# Editing an antibody Fv against a DUF2867 domain protein

The target is a DUF2867 domain-containing protein from a candidate division NC10 bacterium, and the binder is an antibody Fv. Every structure and binding outcome here comes from prediction, and none from measurement.

Target: MPGGGRIDPADHLRRPWRVHALAAAERLALHDVWEVATPLAPGVTLAAWLEAFRGEPRSLASRALFGVRAALGRVLRLDPGSAGFVAAYQEPDEQLFRIANRTVTAFLHVSVADRRPRLAVYVRPKGRLGRAYMQLIEPFRRWVVYPAMLAAGGRAAVRLNRDHPSPRPLP

Starting design: VH: EVQLLESGGGLVQPGGSLRLSCAASGFTLDDYDMAWVRQAPGKGLEWVSLLESGDDDAYYADSVKGRFTISRDNSKNTLFLQMNRLRVEDTAVYFCVRKNDQSGNPFDLWGRGTLVTVSS VL: DIQMTQSPSTLSASVGDRVTMTCRASQTLYLLFAWYQQKPGKAPKLLIYQATKLQSGIPSRFSGSGSGTEFTLTISSLQPDDVATYYCQQALTRHTFGLGTKVEIK

In silico complex, binder last:
């Protein structure tokens, strides 16, 4: 993938991330890890990258997938609205976001390893409906959502690296 | 009306057994993690047990592990706590509670409690 | 197990006073934290979830703050109806409660 790729989960689990204790406490399993190919230049922080990443345009495929997910949730009588991700912690080298509904509890862990941003997803499906839902959406996540996020993350990294001479933006 | 109603408390001798019931109304009990919290007279709150939604995994405080069993009957929308080998220190009001994972795991719904007294 | 240290154990104040109480956790909880109110002879009632969010039906004079290991419950203007014991709770694992802060009217 031009924006990055999938990482062996074992590599992520061997690192001493703060998320591990919280994931164990809520019984979430690491589902997958994705890494942006473009390393951040020295002086570019995870927080700056994440802010730039949020500002990146979303692809039509990603927007369509969110629409399909919402429609599928209505048809399968899953939680029709989510509360959205809530920031659990924000540290210089890792940030954690949590979402929970009646079918799943999930963490989105955002980190920097060897100067490359990573997106790691921890999940606990709830009951057979939650397990079925995760199976149903798995190909869309793998082939549409994460490639688009990695491409956006790569563009954000390239843009920030060009502008990197300042350790932080002026107010 | 969304409610939890406990029953089955009473006076029992040390070493005896009781089964507490908690009837849920206004929601499906199996959609939520459910728990028991107890309060000894004049004391604070102590989590006792939790039963996960969907998977029926059960967890217990160390003070009750091996003696208490949490379960549910989905056809009756009722949660149970089987208490065996009761001790005087198990004397408490027992609350049935619902956990809200979406809100960061608080106990957002409480029953009125049922008193268990263990004395010789 | 996560230890929850709640202070003060008893708090006496006049009607209309701003009242604060604190809860400290032995490890970082982030947003997995809640506050409860219990009046004598009644079941506890959820006040604050996710450390800062007000539960539906709770008066706006109640507020929560903090993250990490130190958390504060504030009553902006104490009312007679607020006489109760307040408990903090860690919601990360095993759901440990503080020992409570009893609020009284002077």
């Amino acid at each position: 993938m031009p924006g990055g790729g999938r990482i062996d989960p074992a590599d992520h689990l061997r690192r001493p991330w703060r998320v591990h204790a919280l994931a164990a406490a809520e019984r979430l399993a690491l589902h997958d890890v994705w890494e942006v190919a473009t390393p951040l230049a020295p002086g570019v922080t995870l927080a700056a990258w994440l802010e730039a990443f949020r500002g990146e345009p979303r692809s039509l495929a990603s927007r369509a997938l969110f629409g399909v997910r919402a429609a599928l949730g209505r048809v399968l009588r899953l939680d029709p609205g989510s509360a959205g991700f809530v920031a659990a912690y924000q540290e210089p080298d890792e940030q954690l976001f949590r979402i929970a509904n009646r079918t799943v509890t999930a963490f989105l862990h955002v980190s920097v390893a060897d100067r490359r941003p990573r997106l790691a997803v921890y999940v606990r499906p709830k009951g057979r409906l939650g397990r079925a839902y995760m199976q149903l959406i798995e190909p869309f996540r793998r082939w549409v959502v994460y490639p688009a996020m990695l491409a956006a993350g790569g563009r954000a990294a390239v843009r920030l690296n060009r502008d990197h001479p300042s350790p932080r933006p002026l107010p | 009306e969304v409610q939890l109603l406990e029953s089955g408390g009473g006076l029992v001798q040390p070493g005896g057994s009781l089964r507490l019931s908690c009837a849920a109304s206004g929601f499906t009990l199996d959609d939520y993690d459910m728990a028991w919290v107890r309060q000894a007279p004049g004391k604070g709150l102590e989590w006792v047990s939790l039963l996960e939604s969907g998977d029926d995994d059960a967890y217990y405080a160390d003070s009750v592990k091996g003696r208490f069993t949490i379960s549910r009957d989905n056809s009756k929308n009722t949660l149970f706590l089987q208490m065996n080998r009761l001790r005087v220190e198990d004397t408490a009001v027992y609350f049935c509670v619902r956990k809200n994972d979406q809100s960061g795991n608080p106990f957002d719904l409480w029953g009125r409690g049922t008193l268990v007294t263990v004395s010789s | 197990d996560i230890q929850m240290t709640q202070s003060p154990s008893t708090l006496s104040a006049s009607v209309g006073d701003r009242v604060t109480m604190t809860c400290r956790a032995s490890q970082t909880l982030y947003l997995l934290f809640a506050w409860y109110q219990q009046k004598p002879g009644k079941a506890p009632k959820l006040l604050i979830y996710q450390a800062t969010k007000l539960q539906s039906g709770i008066p706006s004079r109640f507020s929560g703050s903090g993250s990490g290991t130190e958390f504060t419950l504030t009553i902006s203007s104490l009312q007679p109806d607020d006489v109760a014991t307040y408990y903090c709770q860690q919601a990360l694992t095993r759901h440990t409660f503080g020992l409570g802060t009893k609020v009284e009217i002077k």

Residues are numbered sequentially along each chain, not by an antibody numbering scheme. Binder residues are marked VH or VL.

The starting design sits on a surface of helices, strands and loops rich in basic residues. VH meets it largely with acids: VH D31 pairs with target R102, VH E52 with target R27, VH D55 with target R131, and VH D101 with target R124 and K126. VH N105 hydrogen-bonds to target E26 and R98. The VL contacts are mostly nonpolar, with VL Y30, L31, L32 and L92 resting against target L22, A25, V86, A88, Y89 and R98.

Each design is made from the best one so far, called the template, and compared with it.

1. Applied to the starting template, S to Y at VH position 103 favors predicted binding. Neither the serine nor the tyrosine at this CDR-H3 position keeps a steady contact with the target, so the contacts do not explain the gain. The larger side chain may influence the shape of the loop. This design becomes the template.

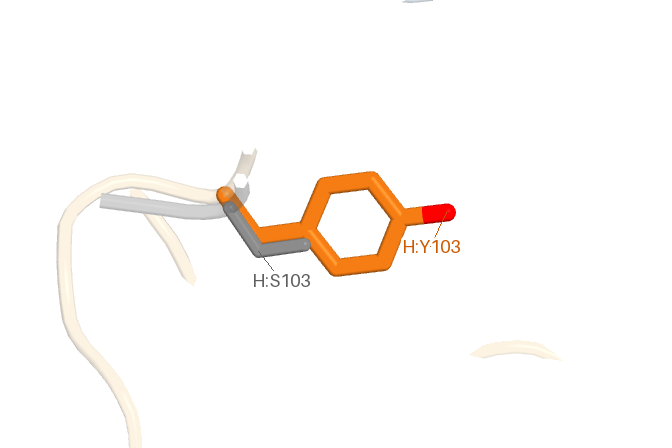
VH S to Y at position 103, with the old side chain gray and the new one orange; target residues, blue in these close-ups, are too distant to appear here. In every panel, a dashed line is a polar contact in that particular model; some don't hold up in repeat predictions, and the text doesn't count them.

2. With L to Q at VL position 31, affinity is estimated to be lower than the template's. In the template, this CDR-L1 leucine lies against target A88, whereas glutamine only grazes target V86 and A87. A polar amide is probably a poor cover for this nonpolar stretch of strand. Elsewhere, VH D101 forms a salt bridge with target R124, but VH K99 also comes near that like charge. Leucine stays.

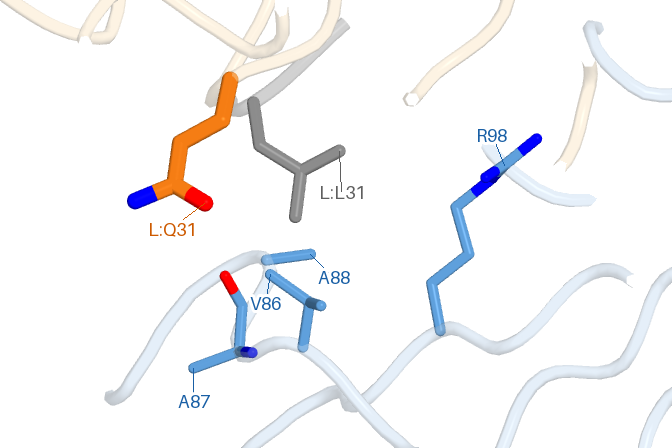
VL L to Q at position 31, with target V86, A87, A88 and R98.

3. Computed against the template, Q to E at VH position 102 leaves binding about level. The CDR-H3 glutamine hydrogen-bonds to target S82, while glutamate merely brushes target R98 and A100. That hydrogen bond seems dispensable, and the added acid finds no salt bridge despite the basic surroundings. The template is unchanged.

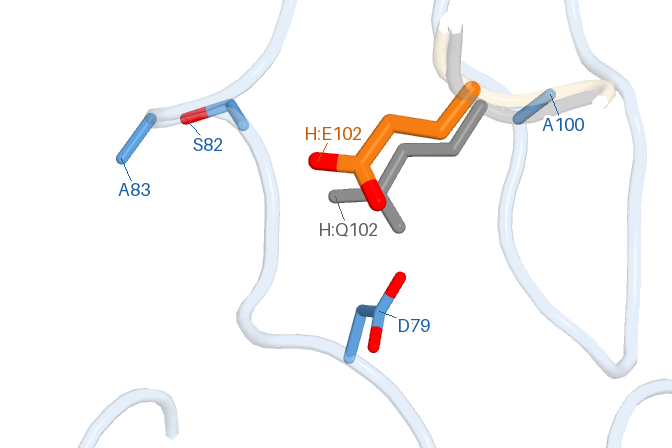
VH Q to E at position 102, with target D79, S82, A83 and A100.

4. With A in place of D at VH position 101, the binder appears in the model to underperform the template. The CDR-H3 aspartate makes a backbone hydrogen bond to target R98 and a salt bridge with target K126; alanine makes only glancing contacts. The pose shifts, and although VH D31 finds new partners, VH E52, D55 and N105 lose their links to target R27, R131 and E26, respectively. The aspartate probably helps position the whole heavy chain, and it is retained.

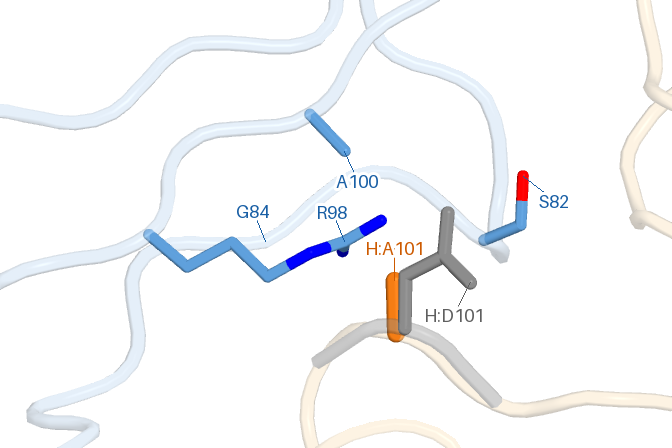
VH D to A at position 101, with the old binder laid onto the new pose, near target S82, G84, R98 and A100.

5. The variant with L to I at VL position 92 is predicted to be about as effective a binder as the template. In CDR-L3, leucine touches target L22 and A25 on a helix, and isoleucine touches only A25. A nonpolar side chain of the same size seems to suffice, even with different branching. The edit is not carried forward.

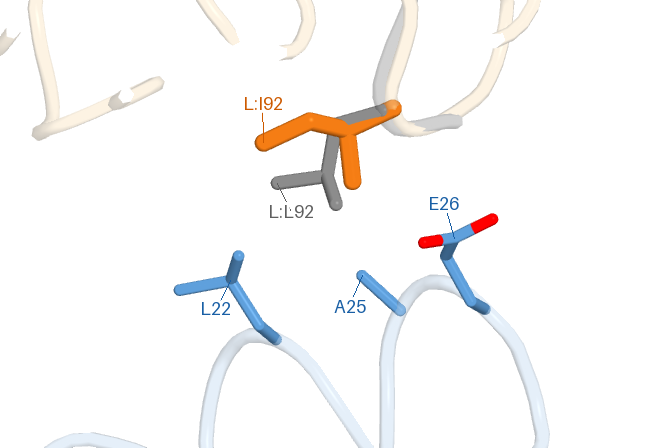
VL L to I at position 92, with target L22, A25 and E26.

6. In silico, combining D to A at VH position 55, D to W at VH position 101 and L to A at VL position 92 should lower affinity greatly. No reliable pose emerges, so new contacts cannot be described. The edits remove the acids that pair with target R131 and K126 and shorten the side chain that covers target L22 and A25. Their separate shares of the loss are unknown, and the template stands.

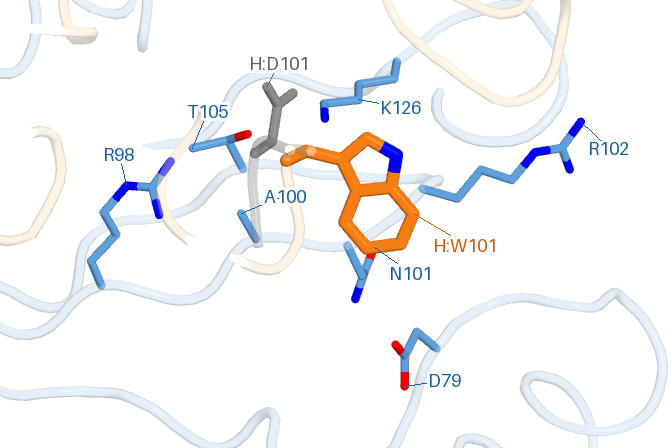
VH D to W at position 101, with target D79, R98, A100, N101, R102, T105 and K126.

7. Applied to the template, Y to W at VH position 32 is roughly neutral for predicted binding. Neither ring at this CDR-H1 position holds a steady target contact, and the loss of packing between VL T93 and target A25 has no evident cost. Tyrosine stays.

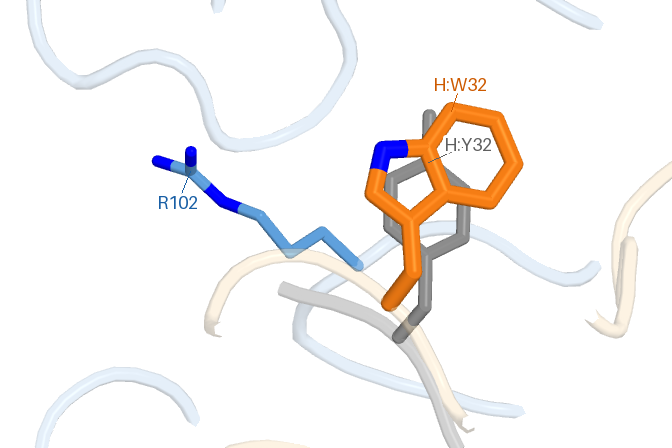
VH Y to W at position 32, with target R102.

8. For L to F at VL position 32, estimated affinity is higher than the template's. The CDR-L1 leucine lies against target E26 and R98. Phenylalanine keeps both and reaches target L22, although VL T93 leaves target A25. A broad, flat ring plausibly fits better against the long side chains of glutamate and arginine, and aromatic faces often associate with arginine's charged group. This design becomes the template.

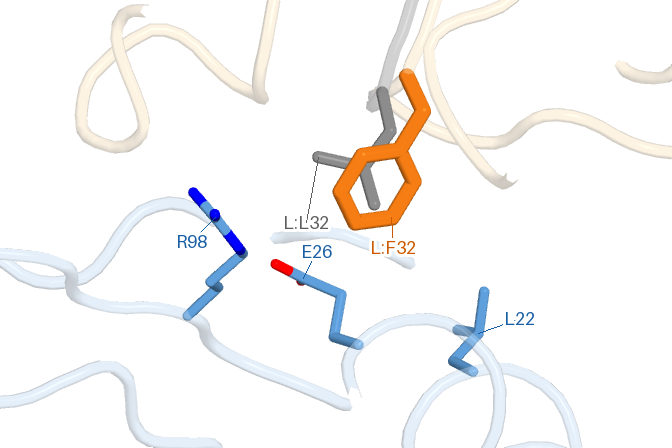
VL L to F at position 32, with target L22, E26 and R98.

9. Compared with the template, F to Y at VL position 32 gives an essentially flat result for computed binding. Tyrosine preserves the packing on target L22, E26 and R98 and adds a hydrogen bond to E26. The ring appears to be what matters, perhaps because the new bond only replaces bonds to water. Phenylalanine is kept.

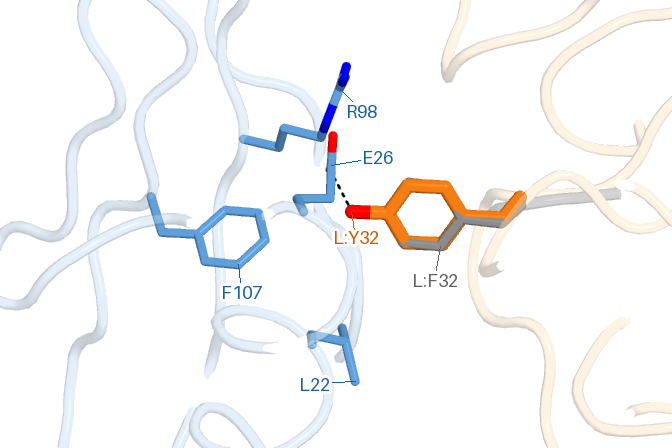
VL F to Y at position 32, with target L22, E26, R98 and F107.

10. With D to G at VH position 31, D to V at VH position 101 and F to R at VL position 32, the modelled binder falls far short of the template. It cannot be placed on the target with confidence. The acids facing target R102 and K126 are gone, and a positive charge replaces the ring beside target R98. Any of these could contribute, and none is adopted.

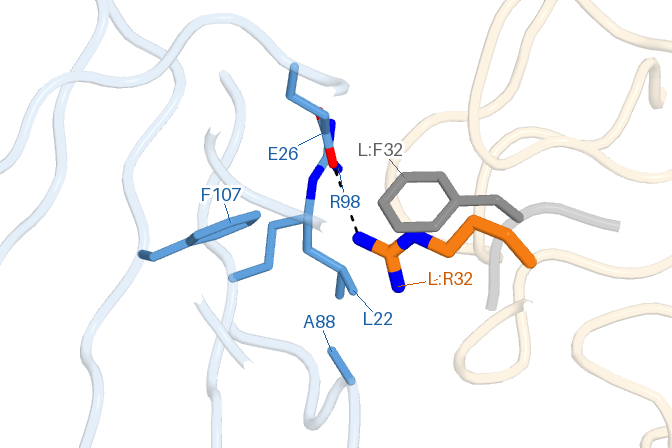
VL F to R at position 32, with target L22, E26, A88, R98 and F107.

11. A variant carrying G to S at VH position 54, D to R at VH position 101 and L to E at VL position 31 is predicted to be a much weaker binder. It takes a different pose. VH S54, replacing a glycine that skims target G127, hydrogen-bonds to the backbone of target A100. VH R101 bonds to target S82 instead of R98 and K126, and VL E31 trades packing on target A88 for a salt bridge with target R18. These new polar contacts apparently do not make up for the old arrangement, though no single edit can be blamed. The template stands.

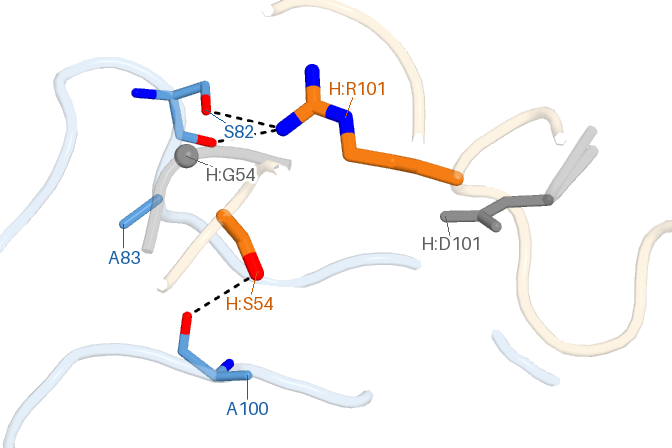
VH D to R at position 101 and G to S at position 54, with the old binder laid onto the new pose, near target S82, A83 and A100.

12. In silico, L to F at VH position 29, Y to F at VH position 59 and P to A at VH position 106 together should raise affinity. Positions 29 (CDR-H1) and 106 (CDR-H3) have no steady target contact before or after. In CDR-H2, VH F59 still rests on target R27 but lacks the tyrosine's hydrogen bond, and VH D57 now forms a salt bridge with that arginine. VH D55 gains a bond to the backbone of target G127 and VH D31 packs against target R102, while VL F32 loses touch with target L22. The heavy chain may be seating better, but the credit belongs to the set. All three edits enter the template.

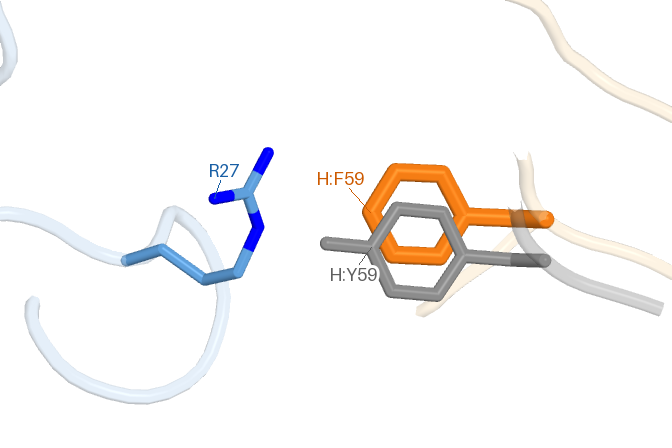
VH Y to F at position 59, with target R27.

13. Applied to the template, D to N at VH position 101 disfavors predicted binding. Asparagine keeps the backbone hydrogen bond to target R98 and adds packing and a hydrogen bond at target A100, but cannot form the salt bridge with target K126. The pose shifts, and VH D55 leaves target G127 and R131 for R124. Since asparagine has nearly the shape of aspartate, this result and design 4 suggest that the charge itself matters. Aspartate stays.

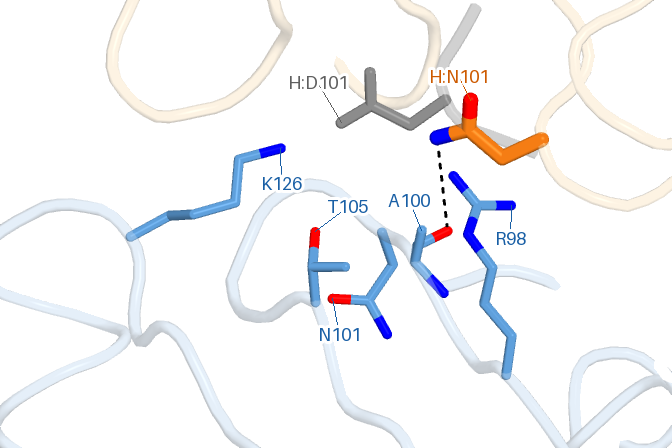
VH D to N at position 101, with target R98, A100, N101, T105 and K126.

14. With Q to Y at VH position 102, F to R at VL position 32 and T to V at VL position 93, affinity is estimated to be far below the template's. VH Y102 lies against target A83 and V86, giving up glutamine's contact with target S82 and its bond to the backbone of target A100. VL R32 pairs with target E26 but sits close to the like charge of target R98. VL position 93 scarcely reaches target A25 in either form, and VH D55 again loses target G127 and R131. Repulsion and the missing ring are plausible causes, but the edits are not separated. None is kept.

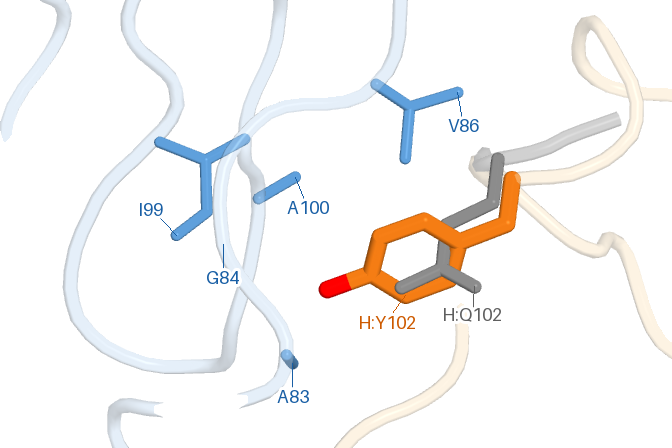
VH Q to Y at position 102, with the old binder laid onto the new pose, near target A83, G84, V86, I99 and A100.

15. Computed against the template, L to W at VL position 92 is negative for binding. Leucine here touches target A25, while tryptophan spreads over target A21, L22 and A25. However, the pose shifts: VH D31 loses its packing on target R102, and VH D55 exchanges target G127 and R131 for R124 and K126. Given that isoleucine is tolerated, bulk is the likely problem, with extra local contact coming at the expense of the fit elsewhere. Leucine stays.

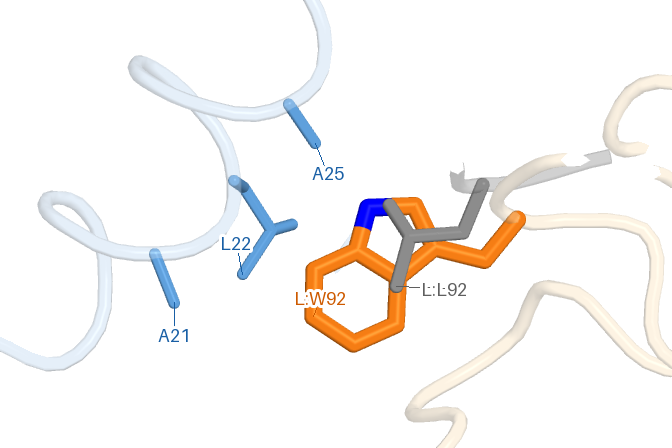
VL L to W at position 92, with target A21, L22 and A25.

16. With Y in place of N at VH position 105, the binder is predicted to perform far worse than the template. The CDR-H3 asparagine hydrogen-bonds to both target E26 and R98, and the tyrosine variant yields no dependable pose. A compact amide can donate to an acid while accepting from an arginine, and a large ring probably cannot fit the same space. The edit is dropped.

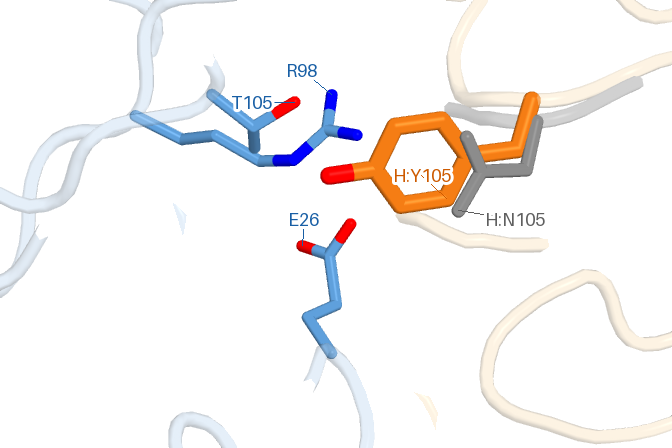
VH N to Y at position 105, with the variant laid onto the earlier design's pose, near target E26, R98 and T105.

The best design overall is design 12, which has a confidently modelled interface and is predicted to bind far better than the starting design. It carries L to F at position 29, Y to F at position 59, S to Y at position 103 and P to A at position 106 in VH, and L to F at position 32 in VL.

Final design: VH: EVQLLESGGGLVQPGGSLRLSCAASGFTFDDYDMAWVRQAPGKGLEWVSLLESGDDDAFYADSVKGRFTISRDNSKNTLFLQMNRLRVEDTAVYFCVRKNDQYGNAFDLWGRGTLVTVSS VL: DIQMTQSPSTLSASVGDRVTMTCRASQTLYLFFAWYQQKPGKAPKLLIYQATKLQSGIPSRFSGSGSGTEFTLTISSLQPDDVATYYCQQALTRHTFGLGTKVEIK

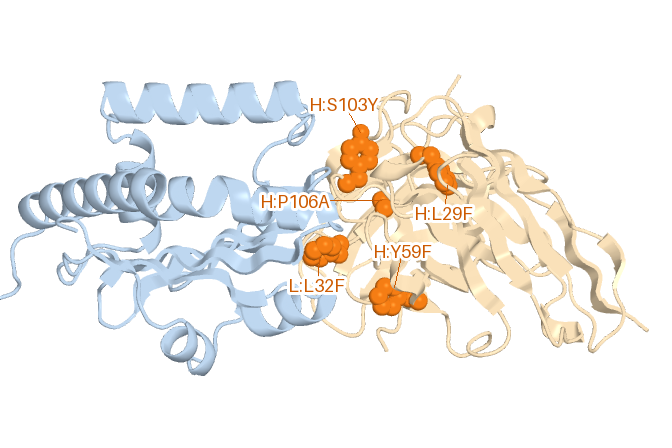
The whole final complex, with the target pale blue, the binder pale orange and the side chains that differ from the start as orange spheres.

Against this target, the predictions favor an acidic heavy chain beside a largely nonpolar light chain. The clearest preferences are aspartate at VH position 101, facing target K126, and a small amide at VH position 105, bridging target E26 and R98. In the final model, VH D31 also pairs with target R102, VH E52 with target R27 and R124, VH D55 with target R131 and VH D57 with target R27, although none of these acids is edited alone. Tyrosine is favored over serine at VH position 103, and the edits at VH positions 29, 59 and 106 are supported only as a group.

In VL, the predictions favor phenylalanine or tyrosine at position 32 against target E26 and R98, leucine at position 31 against target A88, and leucine or isoleucine at position 92 against target A25. The unedited VL Y30 covers target L22 and Y89. The changes to avoid are removing the charge at VH position 101, making VL position 31 polar, and putting a large ring at VH position 105 or VL position 92. Arginine at VL position 32 is also suspect, though it appears only alongside other edits. Added contacts offer little predicted benefit when they displace the pose that holds the rest of the interface together.